# Mutating a nanobody against a WYL domain-containing protein

The starting design is a nanobody modelled against a WYL domain-containing protein from Alphaproteobacteria. All structures and binding outcomes here are computed, not measured.

Target sequence: MDNSRILEAIALRHCLGARYNKLALVLAPHVLYKRNDSFFIDAITITRDGQEPREPKVGSYNLAGLSDLEVLETTFQEHPLFNRMDPKYRDNTLFMIDAD

Starting design: EVQLVESGGGVVQPGGSLRLSCAASGFTVSDYLMYWYRQAAGIERELIASIYDEEFILEVDSVKGRFTISRDNSENTMYLQMNSLRAEDTGLYYCATSNPRDQLGRKVWGQGTLVTVSS

The predicted pose of the binder on its target:
Amino acid sequence: MDNSRILEAIALRHCLGARYNKLALVLAPHVLYKRNDSFFIDAITITRDGQEPREPKVGSYNLAGLSDLEVLETTFQEHPLFNRMDPKYRDNTLFMIDAD
Amino acid sequence: EVQLVESGGGVVQPGGSLRLSCAASGFTVSDYLMYWYRQAAGIERELIASIYDEEFILEVDSVKGRFTISRDNSENTMYLQMNSLRAEDTGLYYCATSNPRDQLGRKVWGQGTLVTVSS
Repeated sequence: MDNSRILEAIALRHCLGARYNKLALVLAPHVLYKRNDSFFIDAITITRDGQEPREPKVGSYNLAGLSDLEVLETTFQEHPLFNRMDPKYRDNTLFMIDAD
Repeated sequence: EVQLVESGGGVVQPGGSLRLSCAASGFTVSDYLMYWYRQAAGIERELIASIYDEEFILEVDSVKGRFTISRDNSENTMYLQMNSLRAEDTGLYYCATSNPRDQLGRKVWGQGTLVTVSS
């Protein structure tokens, strides 16, 4: 697991290519946090197997299920559906995109 | 109150080495992601390295292999070992942390320490 790619994508607001449960994903990762001794990212899914989702939503992805990480040149802005005040992030956040 | 104090900057010749320190107070360094940024004159600050633990380390491509981020939990201090320094590494080096209790994701910054690489 190359965790540095996750940190880089969040820090620079770059989209992240990944594989999750055999699906090829392009994600906009907003936060890395701890949940029940596991690490998760919450991200907007940009594409899933090359297709844009019908409705945007914030997905939660266990880092243990992610592979083939690639930081992409495509960038993103904080998505309105992301709630940085969500209680699940309180005292559990390792890294979150800057508020601007 | 979270505070960060950088030290270790100075003047060094190309190819030289420096070790920067970031002494933290008001929190435990092992509990939070810590960062090194640098800022050259007329340029925006850029992230160069970050560390949470041995599994979460980032050193950006421009410094990878030359700079090593580390921490000493017993001293509550983060370090940046800078080797093979180049003129383009000249700048003001800041440490920072994201306070997870700040729901706006704002960083806490140190004052910066100046690194000058010149012959």

Numbering is sequential along each chain, rather than by an antibody scheme. In the binder's CDR2 loop, F56 nestles among target N3, L7, L32, F39 and L63, L58 lies along a target helix, and Y52 meets target L94. From CDR1, L33 and Y35 rest on target F95. CDR3 reaches the target loops carrying R84, M85 and D98.

## L58D

What happens when binder L58 becomes aspartate?

Result: Predicted affinity decreases relative to the starting design. The leucine lies against target S4, L7 and E8, whereas the candidate has no reliable pose. Aspartate probably sacrifices hydrophobic contact while bringing a negative charge near target E8.

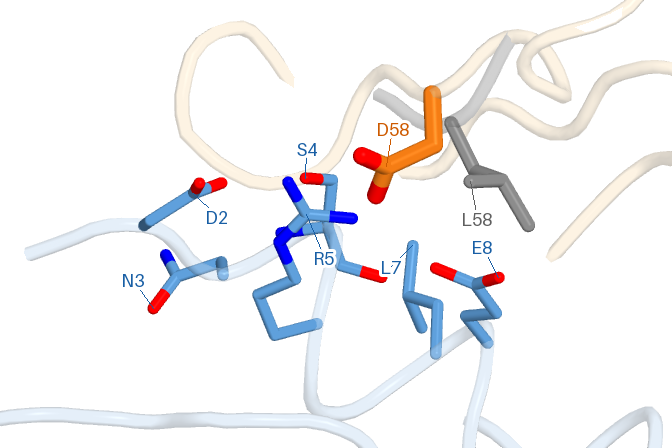
L58D overlaid on the earlier pose, with the old side chain gray, the new one orange and target residues, including S4, L7 and E8, blue. Throughout, dashed lines are the polar contacts of just the one model drawn; the description keeps to bonds found in a majority of the models.

## Y52M and K107R

How does the binder fare with methionine at 52 and arginine at 107?

Result: It underperforms the starting design by a wide margin in silico. Beforehand, Y52 touches target L94 and K107 forms a salt bridge with target D98. The candidate cannot be placed with confidence, and neither mutation can be singled out as the cause.

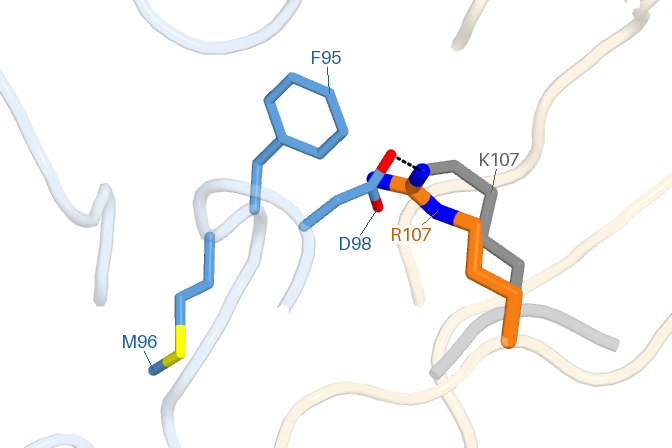
K107R beside target F95, M96 and D98.

## F56R

What does arginine do in place of binder F56?

Result: Predicted affinity decreases sharply, so F56 stays. Its ring occupies a largely hydrophobic patch around target L7, L32, F39 and L63, and with arginine no dependable pose emerges. Burying a charge among these side chains is likely to be costly.

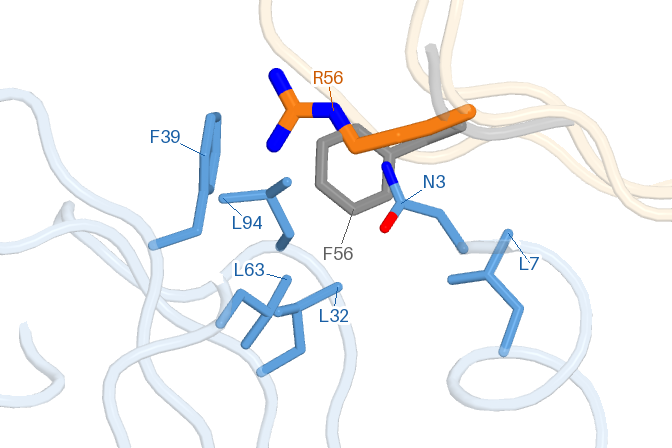
F56R overlaid on the earlier pose, among target L7, L32, F39 and L63.

## Q103R

How does the binder respond to arginine at 103, in CDR3?

Result: It performs about as well as the starting design in silico, and the mutation is not kept. Glutamine rests against target M85, while arginine only grazes it, suggesting that this contact contributes little.

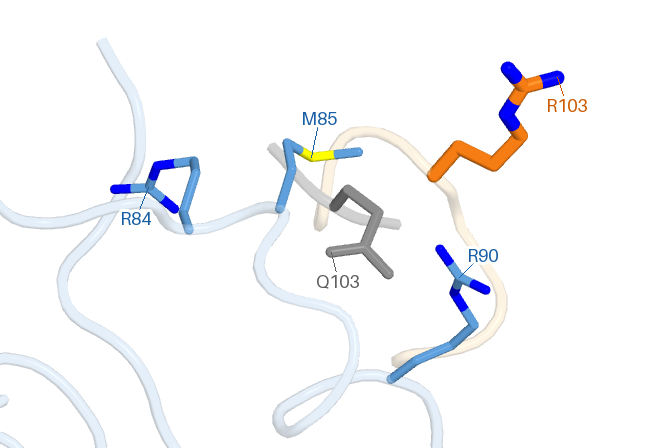
Q103R near target R84, M85 and R90.

## G105N

What follows when binder G105 becomes asparagine?

Result: Predicted affinity increases, making this the best design so far. Glycine has no side chain and scarcely reaches target R84 and D98. Asparagine hydrogen-bonds to target D98 and the backbone of target M96, while binder Q103 gains hydrogen bonds to the target backbone at R84 and D86. An amide can both donate and accept hydrogen bonds, which plausibly helps it anchor CDR3 here.

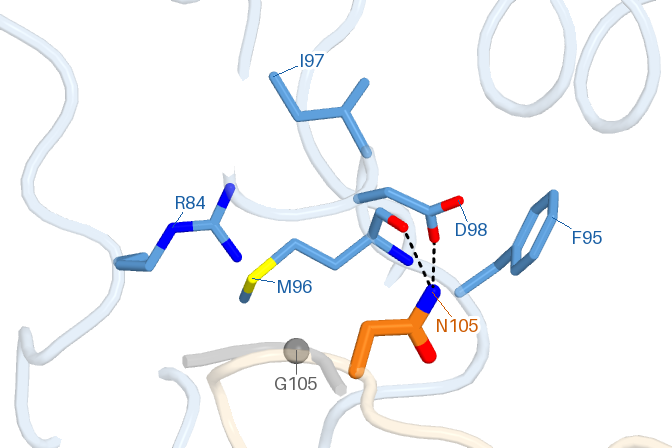
G105N with target R84, M96 and D98.

## Y52I

With N105 in place, what is the effect of isoleucine at binder position 52?

Result: The candidate far outperforms the best design so far in silico, and Y52I is carried forward. Both side chains contact target L94, but elsewhere binder L47 now meets target L12, and binder L104 forms a backbone-to-backbone hydrogen bond with target A99. The smaller side chain may let this version of the nanobody settle differently, though the local contact alone does not explain the gain.

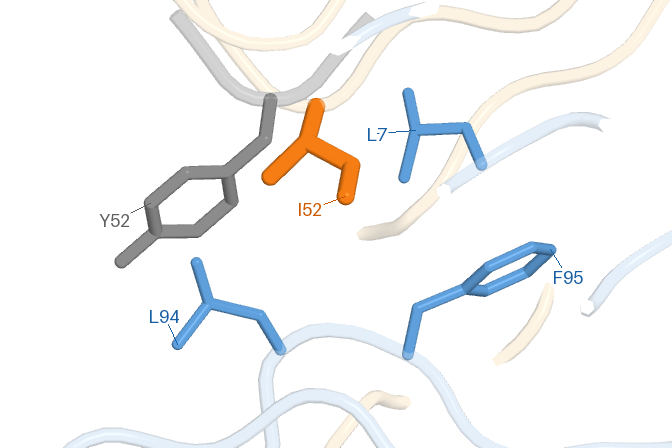
Y52I beside target L7, L94 and F95.

## F56I

How does isoleucine compare with phenylalanine at binder position 56?

Result: It underperforms heavily in silico and is dropped. In the best design so far, F56 spans target N3, L7, L32, F39, L63 and L94; with isoleucine, the pose is uncertain. Hydrophobicity alone seems insufficient, perhaps because a short, branched side chain cannot cover what the ring does.

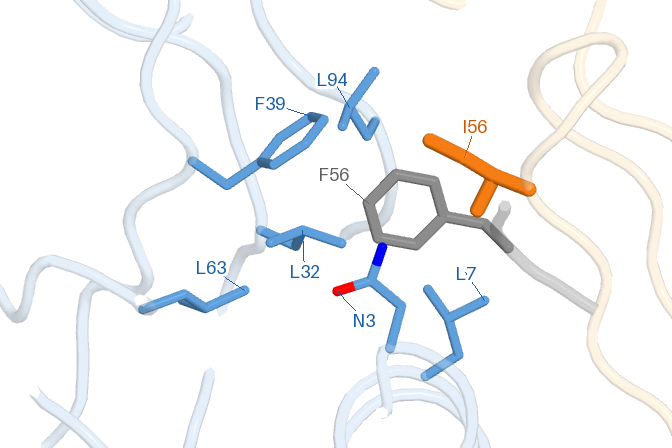
F56I among target L7, L32, F39, L63 and L94.

## L104M

What if binder L104 becomes methionine?

Result: Predicted affinity is essentially unchanged, and leucine stays. Packing shifts from target M85 to R84, while the contact and backbone hydrogen bond with target A99 persist. That bond needs no particular side chain, which may explain the tolerance.

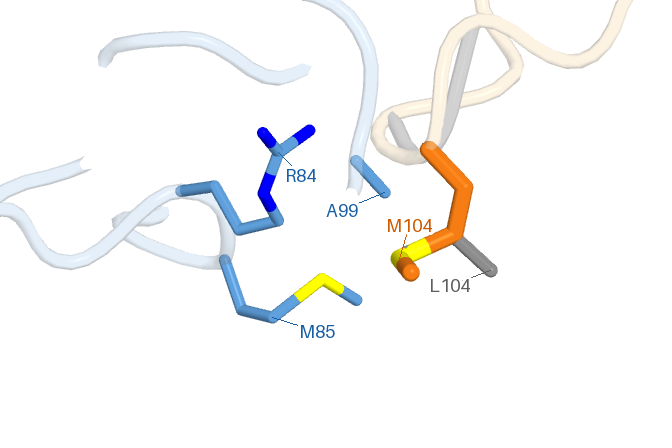
L104M with target R84, M85 and A99.

## I57V

What comes of shortening binder I57 to valine?

Result: The candidate is about level with the best design so far in silico and is not adopted. Either residue merely brushes target S4 and L7, so removing a carbon probably changes little at the interface.

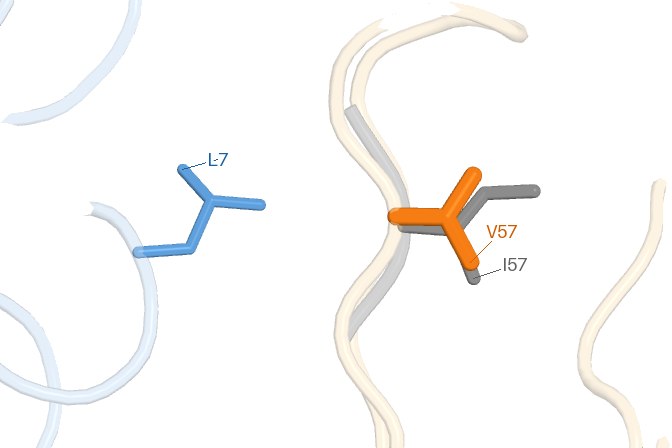
I57V near target L7.

## K107H

How does histidine fare in place of binder K107?

Result: There is a large decrease in predicted affinity, so lysine remains. Its salt bridge with target D98 gives way to marginal contact. Histidine is shorter and mostly uncharged at neutral pH, which likely makes it a poor partner for the aspartate.

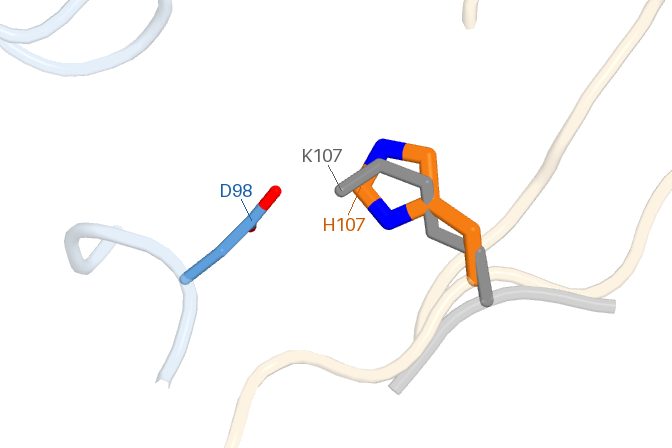
K107H beside target D98.

## F56Y and L104I

What happens when the binder takes tyrosine at 56 and isoleucine at 104?

Result: Predicted affinity decreases steeply, and both mutations are discarded. Beforehand, F56 fills the hydrophobic patch and L104 lies against target M85 and A99; afterwards, no trustworthy pose is found. A buried hydroxyl or branching beside the CDR3 backbone could each be responsible, and this candidate cannot separate them.

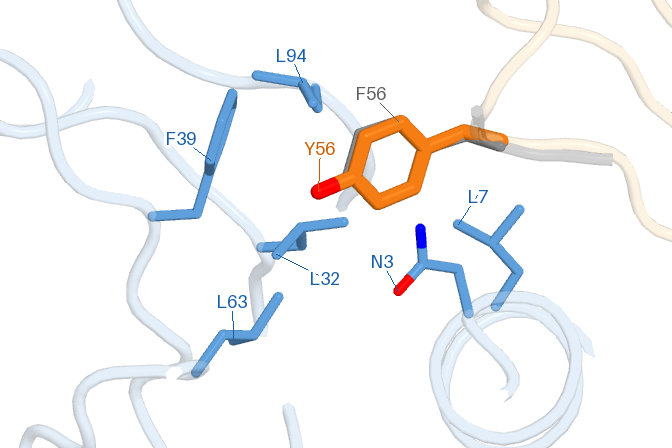
F56Y among target L7, L32, F39 and L63.

## P100R and R101I

What is the joint effect of arginine at binder position 100 and isoleucine at 101?

Result: The pair greatly underperforms the best design so far in silico. P100 hardly touches target T93, while R100 hydrogen-bonds to the backbone of target D91. Next door, R101's salt bridge with that aspartate becomes simple packing by I101. Losing proline's rigidity or the charge at 101 might outweigh the new bond, but neither effect is isolated.

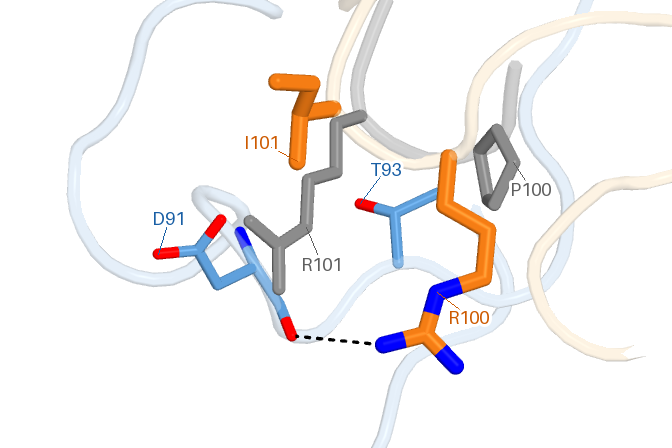
P100R and R101I with target D91 and T93.

## R101K

How does lysine compare with arginine at binder position 101?

Result: Predicted affinity holds roughly steady, and arginine is retained. Lysine keeps the positive charge but makes only glancing contact with target D91 instead of a salt bridge. That close pairing therefore appears dispensable, at least while the charge remains.

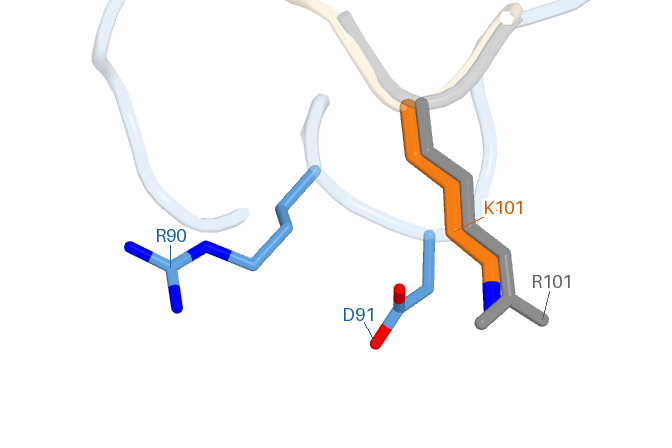
R101K near target R90 and D91.

## L33N and D53I

What happens with asparagine at 33 in the binder's CDR1 and isoleucine at 53 in CDR2?

Result: The candidate outperforms the best design so far in silico and takes its place. Position 33 trades packing on target F95 for a hydrogen bond to the backbone of target L94. D53 has no consistent contact, whereas I53 rests against that same leucine.

Elsewhere, binder I52 reaches target L7, and binder E54 gains a salt bridge with target K34 and contact with target F39. Binder L47 loses its contact with target L12, and binder E55 its backbone hydrogen bond to target N3. Giving target L94 both polar and hydrophobic partners may help, but the credit belongs to the pair.

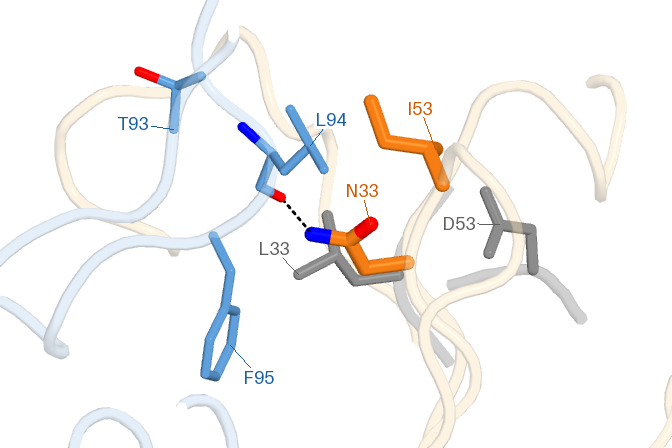
L33N and D53I beside target T93, L94 and F95.

## Q103D

What does aspartate do at binder position 103?

Result: Predicted affinity barely moves, so glutamine stays. The side-chain hydrogen bond to the backbone of target R84 disappears, but the binder's backbone still bonds to R84, and contact with target M85 remains. As with Q103R, side-chain identity seems to matter little.

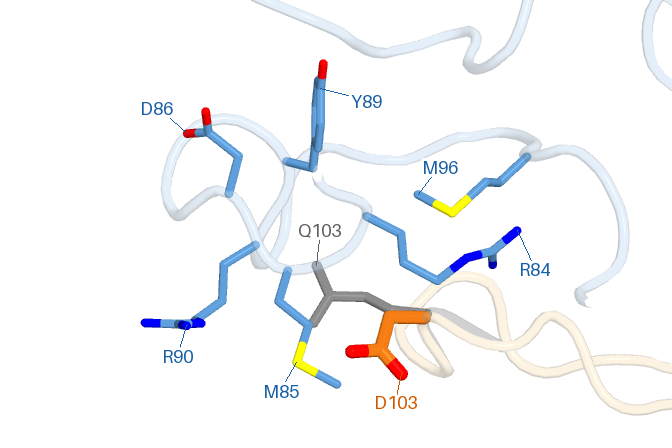
Q103D with target R84, M85, D86 and R90.

## L58E

How does the design respond when binder L58 becomes glutamate?

Result: It underperforms markedly in silico, and leucine is kept. Glutamate still lies against target S4, L7 and E8, but its negative charge is close to that of E8. Since the same residues are contacted, repulsion and lost hydrophobic character are the likely causes.

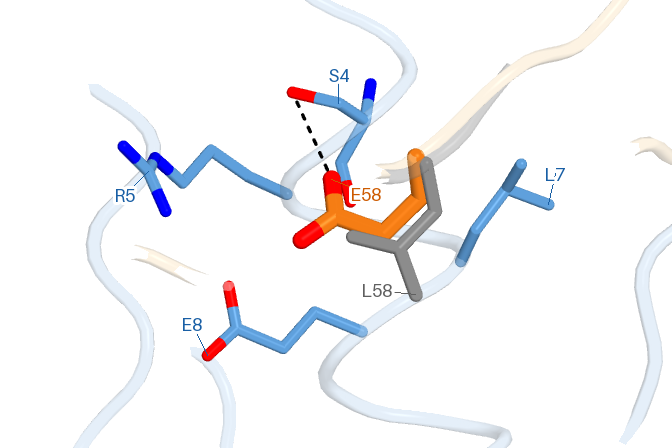
L58E beside target S4, R5, L7 and E8.

## I52Y and L58F

What if binder position 52 returns to tyrosine while 58 becomes phenylalanine?

Result: In silico, the candidate roughly ties with the best design so far, which stands. Y52 keeps target L7 and F95 but loses L94, and F58 keeps target L7 and E8 but loses S4. Binder Q103 picks up target R84 and R90, while binder F56 loses target L63.

Given the large predicted gain from Y52I, either F58 compensates or the mutations at 33 and 53 may have made tyrosine more acceptable. The contacts do not settle this.

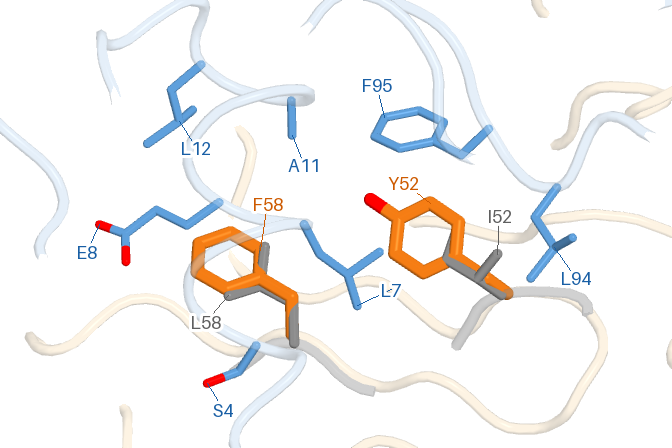
I52Y and L58F with target S4, L7, E8, L94 and F95.

## L58D alongside N33, I52, I53 and N105

How does aspartate at 58 fare in a binder carrying these mutations?

Result: Predicted affinity decreases greatly, so leucine stays. Aspartate preserves contact with target S4 and L7, but packing on target E8 gives way to a close approach of like charges. Binder F56 also loses target L63. Together with the earlier acidic substitutions, this points to repulsion from target E8.

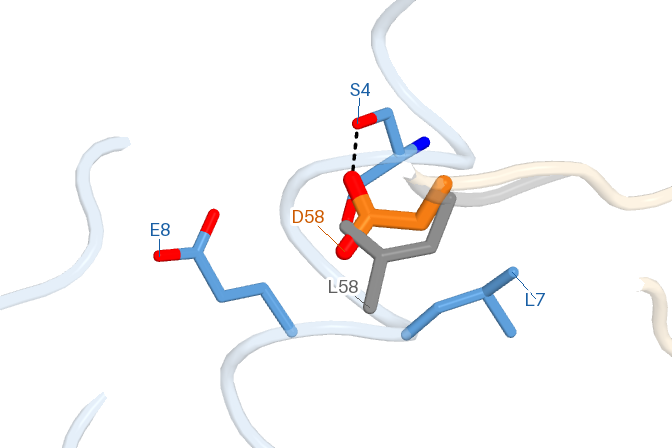
L58D beside target S4, L7 and E8.

## The design with L33N, Y52I, D53I and G105N

The best design overall carries these four mutations and far outperforms the start in silico, with a confidently predicted interface.

Final sequence: EVQLVESGGGVVQPGGSLRLSCAASGFTVSDYNMYWYRQAAGIERELIASIIIEEFILEVDSVKGRFTISRDNSENTMYLQMNSLRAEDTGLYYCATSNPRDQLNRKVWGQGTLVTVSS

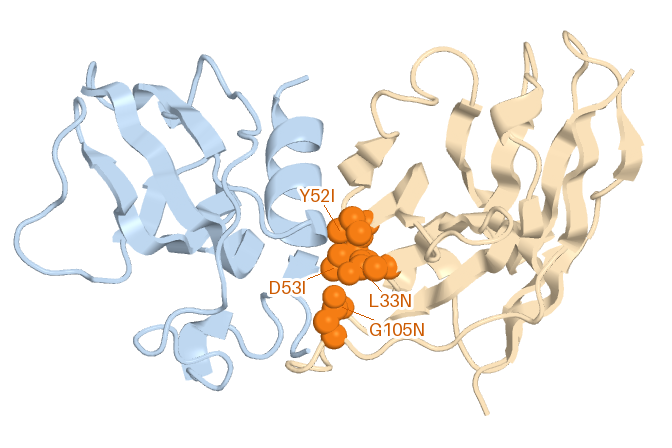
The whole final complex, with the target pale blue, the binder pale orange and the side chains of L33N, Y52I, D53I and G105N as orange spheres.

## What does this target want from a binder?

The predictions favor a hydrophobic CDR2 face against target L7, L32, F39, L63 and L94. Binder position 56 prefers phenylalanine, and 58 suits leucine or possibly phenylalanine. Isoleucine is favored at 52, although its advantage may depend on its neighbours, and binder I53 and N33 are favored as a pair.

Around this core, they favor matched polar groups, especially binder N105 bonding to target M96 and D98, and binder K107 pairing with D98. Binder positions 57, 101 and 104 tolerate the conservative single mutations tried, and 103 accepts either charge.

The predictions argue against arginine or isoleucine at binder position 56, acids at 58 and histidine at 107. They also disfavor Y52M with K107R, F56Y with L104I, and P100R with R101I, although these mutations are assessed only in pairs.